# Tuning a nanobody against Unc-45 myosin chaperone A

The starting design is a 126-residue nanobody that rests its CDR1 and CDR3 loops on a helical surface of rodent Unc-45 myosin chaperone A.

Target sequence: MTASSAEQLRKEGNELFKCGDYEGALTAYTQALDLGATPQDRAVLHRNRAACHLKLEEYEKAETEASKAVLTLETGVPSPTSV

Starting nanobody: QVQLQESGGGLVQAGGSLRLSCAASGGIALIFRMAWFRQAPGKAREFAAGIRWGDGGTDYEDSVKGRFTISRDNAKNTMYLQMNSLKPEDTAVYYCAAEVFVGDGDKPDPDDFLYWGKGTQVTVSS

Co-folded model of the target and the binder:
């Protein structure tokens, strides 16, 4: 079974993050969220968006994204894709 | 912002025990995993033990397996490292670290740990 487009986008986002392109990583993670994912996969995407925001010194946005990750796991209901 | 504070380091004779503590405060929701890294004089910082904050899953570097035990106290947001049967080779500065980013690899990558404590010295005399 081939990896989904969302998983490919998550991996692309991780590569961009490691290269220091945090805005590009955010874009990739957002696209992965838009494609739909399990709560576990969505929680990972929200945590990695939080990491991007921390690197960009956007601390309130980082905490918001981390809270979405926790909420996703607690309810099993997909969180909104908006910031 | 996550803040990390280590304590419990000191001087101990070979074969002895120490317990390190790391108290976390601030943005606790950000933490995916907490870990202990150590850096011996003239050496690179290396992973020693880690614990996932969500499910409590643990991981250990091979040289400390069976001697070190990592644990947590959820009520205090505190991680512990029980170090038994200490050897002179365990002498190092021990750093508490918190991981936010979830990477692709199986092994902890120091670059994924965004928050670090100041470190606590452990010295094991022969």
């Amino acid at each position: 079974m081939t990896a989904s487009s969302a998983e490919q986008l998550r991996k692309e986002g991780n590569e961009l993050f490691k290269c220091g392109d945090y805005e590009g990583a955010l874009t990739a993670y957002t696209q992965a969220l838009d494609l739909g994912a399990t709560p576990q996969d969505r929680a990972v995407l929200h945590r990695n968006r939080a990491a991007c925001h921390l690197k960009l010194e956007e601390y309130e946005k980082a905490e918001t994204e981390a809270s979405k990750a926790v909420l996703t796991l607690e309810t099993g209901v997909p969180s909104p894709t908006s910031v | 912002q996550v803040q990390l504070q280590e304590s419990g380091g000191g001087l101990v004779q070979a074969g002895g025990s120490l317990r390190l503590s790391c108290a976390a405060s601030g943005g606790i929701a950000l933490i995916f995993r907490m870990a202990w890294f150590r850096q011996a004089p003239g050496k690179a910082r290396e992973f020693a033990a880690g614990i996932r904050w969500g499910d409590g899953g643990t991981d250990y570097e091979d040289s400390v397996k069976g001697r070190f035990t990592i644990s947590r106290d959820n009520a205090k947001n505190t991680m512990y490292l029980q170090m038994n049967s200490l050897k002179p080779e365990d002498t190092a500065v021990y750093y508490c670290a918190a991981e936010v980013f979830v990477g692709d690899g199986d092994k902890p990558d120091p670059d994924d740990f965004l928050y670090w404590g100041k470190g606590t010295q452990v010295t094991v005399s022969s």

Numbering is sequential along each chain and follows no antibody scheme. In CDR1, the backbones of A29 and L30 hydrogen-bond to target R47. In CDR3, V100, F101, V102, L114 and Y115 pack against the helices, while D104 forms a salt bridge with target R10, and D109 and D112 with target K18.

All structures and outcomes here are computed, with no experiment behind them. Each round tests a nanobody mutation against the current lead, the best design so far.

## Round 1: F32Y

Problem: Does F32Y in CDR1 give the target a stronger partner than the starting design?

Solution: Yes, a stronger one is predicted, and it becomes the current lead. Both rings pack against target R47. Tyrosine's hydroxyl may suit this charged neighborhood, although no new hydrogen bond appears.

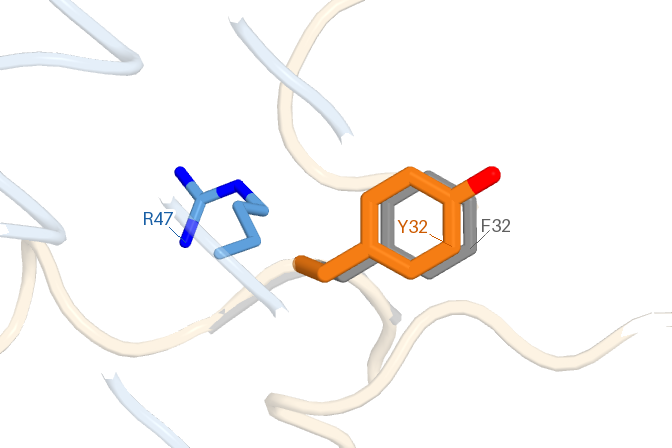
F32Y beside target R47, with the old side chain gray, the new one orange and target residues blue. The close-ups each come from a single predicted structure, whose polar contacts are dashed; the description keeps to bonds found in a majority of the models.

## Round 2: D104F

Problem: Is binding lost with D104F in CDR3?

Solution: Yes, predicted binding declines, so D104 stays. Aspartate pairs with target R10 and hydrogen-bonds to target N14. Phenylalanine can do neither, which may be why the mutant cannot be placed reliably.

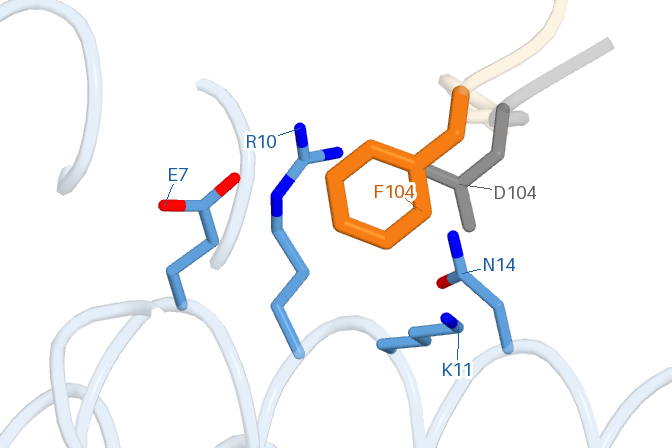
D104F with target E7, R10, K11 and N14.

## Round 3: V102S

Problem: Is there any binding benefit from V102S in CDR3?

Solution: None. It is a predicted liability and is dropped. Valine packs on target V44 and R47 while its backbone hydrogen-bonds to target N48. With the smaller, polar serine, the binding position becomes uncertain, perhaps for want of that nonpolar packing.

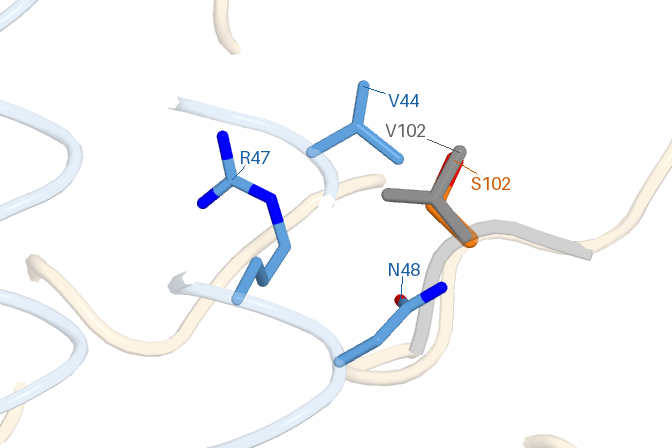
V102S with target V44, R47 and N48.

## Round 4: V102N

Problem: Does V102N make a stronger partner than the current lead?

Solution: No, a weaker one is predicted, so V102 remains. Asparagine is closer to valine in size, yet again no dependable arrangement emerges. Both polar replacements suggest that the spot beside target V44 prefers a hydrophobic side chain.

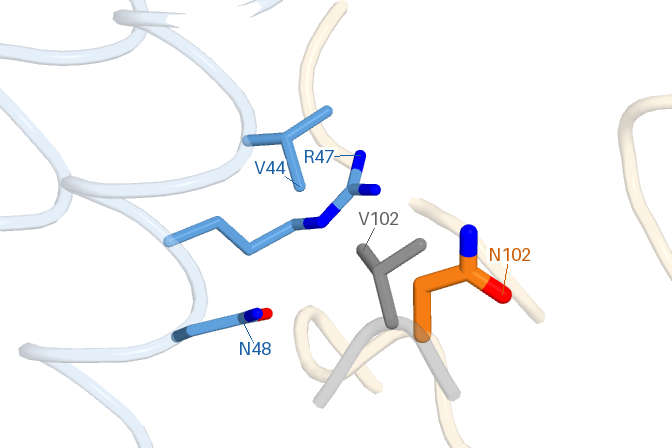
V102N with target V44, R47 and N48.

## Round 5: A29R

Problem: Does A29R in CDR1 cost any binding?

Solution: No, predicted binding improves, and R29 joins the lead. Alanine touches target A66 and makes a backbone hydrogen bond to target R47. Arginine keeps that bond, packs on target S67 and V70, and hydrogen-bonds to S67. Its long stem and polar tip probably help by reaching farther along the helix.

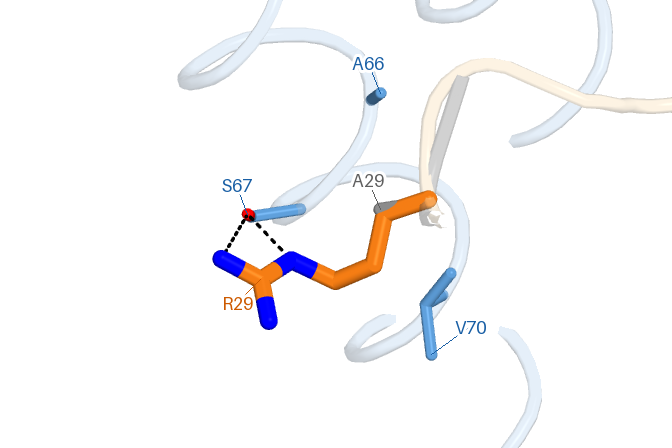
A29R with target A66, S67 and V70.

## Round 6: G103R

Problem: Does binding benefit from G103R in CDR3?

Solution: No, it is a major predicted liability, and G103 stays. Glycine only grazes target N14, and the arginine mutant has no trustworthy placement. The loop may need glycine's flexibility or small size, or a positive charge may be unwelcome on this basic part of the target.

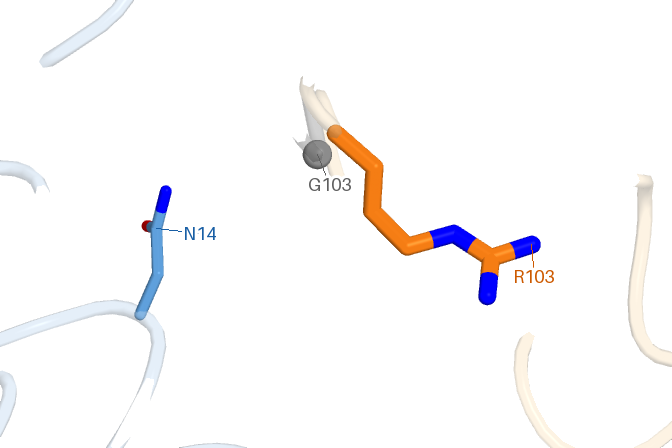
G103R beside target N14.

## Round 7: E99Q

Problem: Could you check whether E99Q in CDR3 gives the target a stronger partner?

Solution: Yes, a far stronger one is predicted, and it takes the lead. Neither residue touches the target consistently, so contacts do not explain the gain. Removing the charge might favor the loop's bound shape.

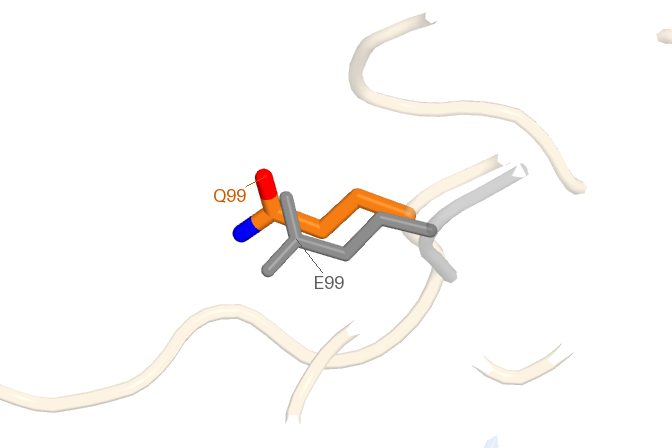
E99Q, with no target residue close enough to draw.

## Round 8: L114D

Problem: Is binding lost with L114D in CDR3?

Solution: Yes, predicted binding falls, and L114 is kept. Leucine packs on target A51, whereas aspartate merely brushes target K55. Binder I31 gains a backbone hydrogen bond to target R47, but binder D109 loses its salt bridge to target K18. Nonpolar packing seems more useful here than a charge near a lysine.

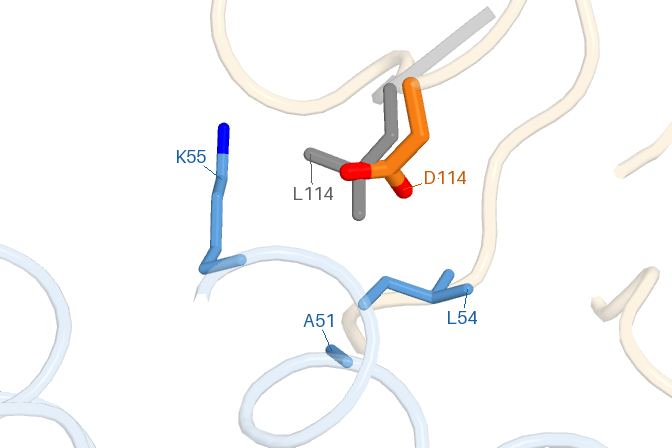
L114D with target A51, L54 and K55.

## Round 9: G105D

Problem: Any binding benefit from G105D in CDR3?

Solution: Yes, a predicted benefit, and D105 is carried forward. Neither residue makes a lasting target contact, leaving the cause open. Aspartate could restrict the loop's motion or attract the target's basic residues from a distance.

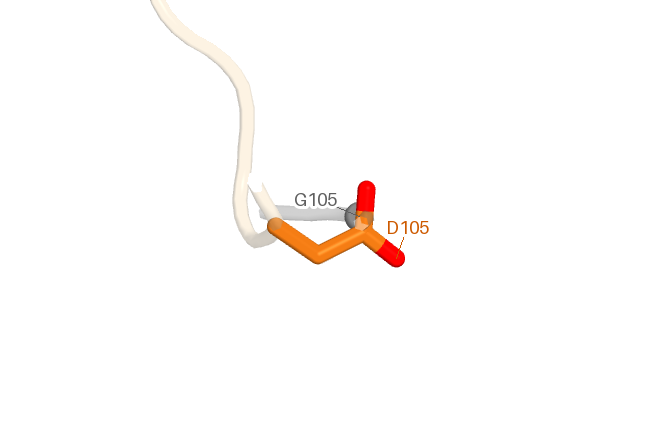
G105D, with no target residue within drawing range.

## Round 10: D109G

Problem: Does D109G in CDR3 yield a stronger partner than the current lead?

Solution: No, a much weaker one is predicted, so D109 stays. Its salt bridge to target K18 disappears with glycine. Binder F101 and D112 also lose hold of K18, and binder L114 leaves target A51. D109 therefore appears to help position the wider loop.

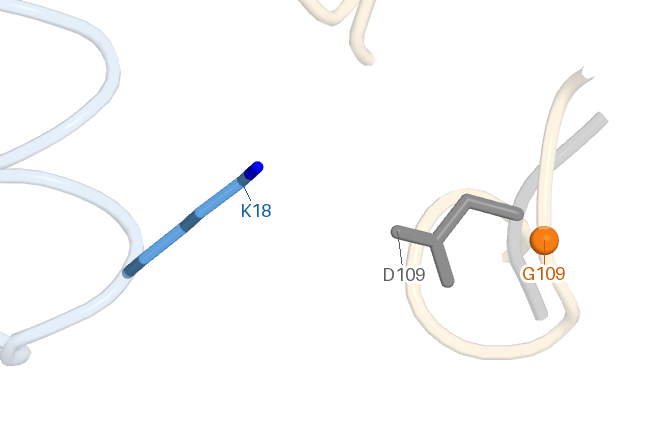
D109G beside target K18.

## Round 11: F101Y

Problem: Does binding suffer with F101Y in CDR3?

Solution: Yes, predicted binding drops sharply, and the lead is unchanged. Phenylalanine nestles among target N14, F17, K18, N48 and A51. Tyrosine hydrogen-bonds to N14 but no longer packs on it or on K18, while binder I31 gains a backbone bond to target R47. The hydroxyl may disturb a snug fit, at a cost the new bonds cannot repay.

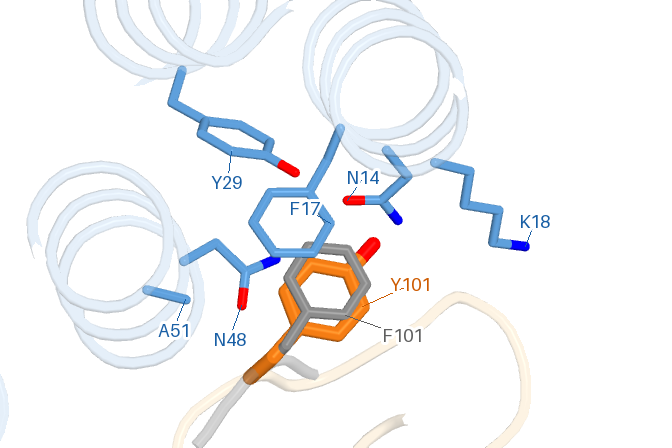
F101Y among target N14, F17, K18, Y29, N48 and A51.

## Round 12: F101V

Problem: Is there any binding benefit from F101V?

Solution: None. It is a severe predicted liability, so F101 remains. With valine, the nanobody's position is in doubt. The short side chain probably underfills the site around target F17 and A51. Taken with tyrosine, this suggests a need for both bulk and a nonpolar tip.

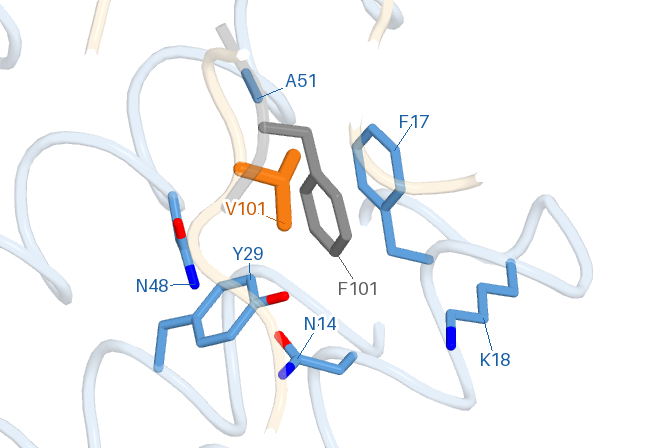
F101V among target N14, F17, K18, Y29, N48 and A51.

## Round 13: D111S

Problem: Does D111S in CDR3 offer the target a stronger partner?

Solution: No, a far weaker one is predicted, and D111 stays. Aspartate only skims target K18, while serine hydrogen-bonds to it, so the contacts alone do not account for the loss. The negative charge may matter even without a salt bridge.

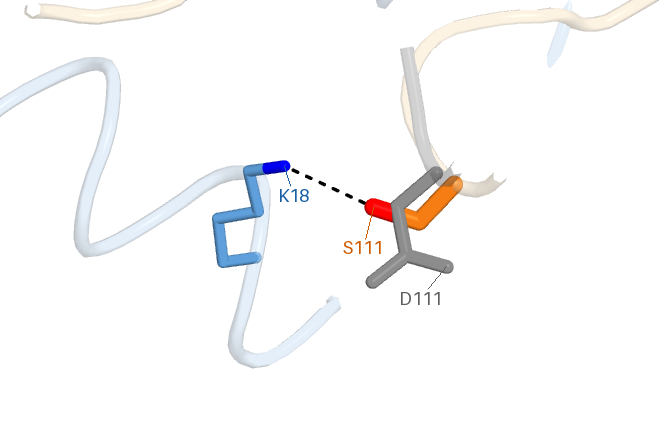
D111S beside target K18.

## Round 14: Y32W

Problem: Is binding lost with Y32W in CDR1?

Solution: Yes, predicted binding declines steeply, so Y32 is retained. Tryptophan still packs on target R47, but binder R29 stops packing on target A66 and S67. The larger ring may shift CDR1, making tyrosine the best fit of the aromatics tried.

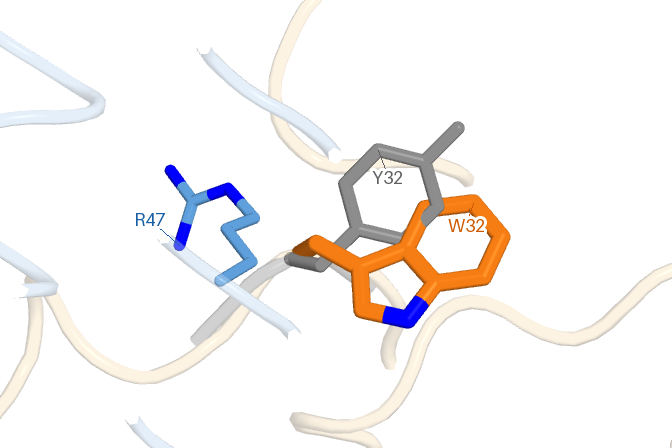
Y32W beside target R47.

## Round 15: G27S

Problem: Any binding benefit from G27S in CDR1?

Solution: No predicted benefit and no harm, so the lead keeps G27. Serine turns a glancing contact with target E63 into a hydrogen bond. Such a bond may add little if it simply replaces one to water.

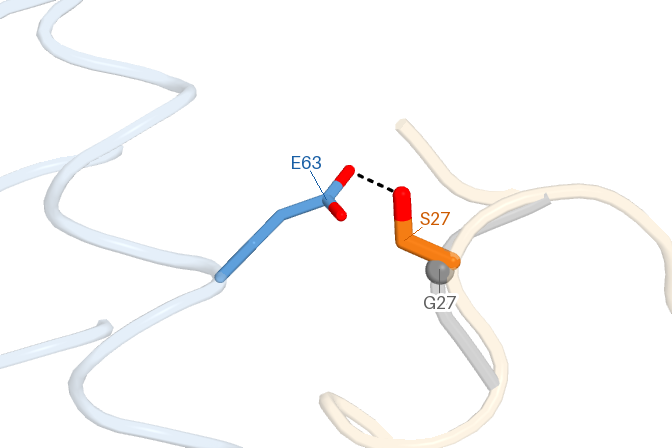
G27S beside target E63.

## Round 16: V100T

Problem: Does V100T in CDR3 make a stronger partner than the current lead?

Solution: No, a weaker one is predicted, and V100 stays. Valine packs on target A51 and L54, while threonine keeps only L54. Their shapes are similar, so exchanging a methyl for a hydroxyl on this nonpolar patch is the likely cause.

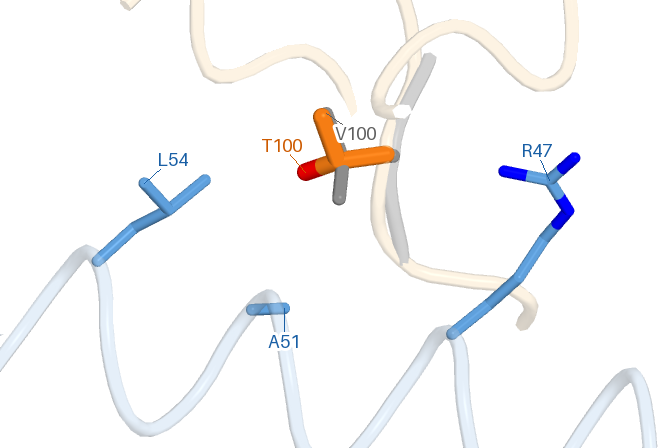
V100T with target R47, A51 and L54.

## What this target wants

The best design combines F32Y, A29R, E99Q and G105D. It has a confidently modelled interface and is predicted to bind far better than the start.

Final nanobody: QVQLQESGGGLVQAGGSLRLSCAASGGIRLIYRMAWFRQAPGKAREFAAGIRWGDGGTDYEDSVKGRFTISRDNAKNTMYLQMNSLKPEDTAVYYCAAQVFVGDDDKPDPDDFLYWGKGTQVTVSS

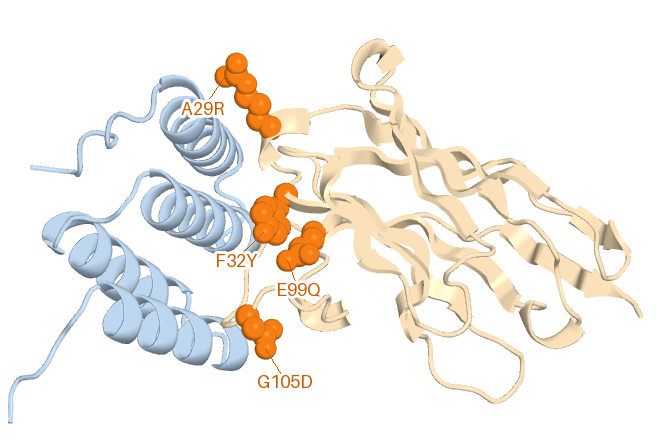
The final complex, with the target pale blue, the nanobody pale orange and the side chains that differ from the start as orange spheres.

The predictions favor a hydrophobic center in CDR3: binder F101 against target F17 and its neighbors, V102 on target V44 and R47, and V100 and L114 on target A51 and L54. Around it they favor aspartates, with binder D109 and D112 pairing with target K18, D111 nearby, and D104 bonding to target N14. Away from direct contact, Q99 and D105 are preferred, so net charge alone is a poor guide.

In CDR1, the predictions favor tyrosine at 32 against target R47, with the backbones of binder R29 and L30 bonded to that same residue and the R29 side chain reaching target S67 and V70.

They argue against polar substitutions in the hydrophobic center, a small side chain at 101, arginine at 103, tryptophan at 32, and removing the aspartates at 104, 109 or 111. A new hydrogen bond does not by itself promise better predicted binding.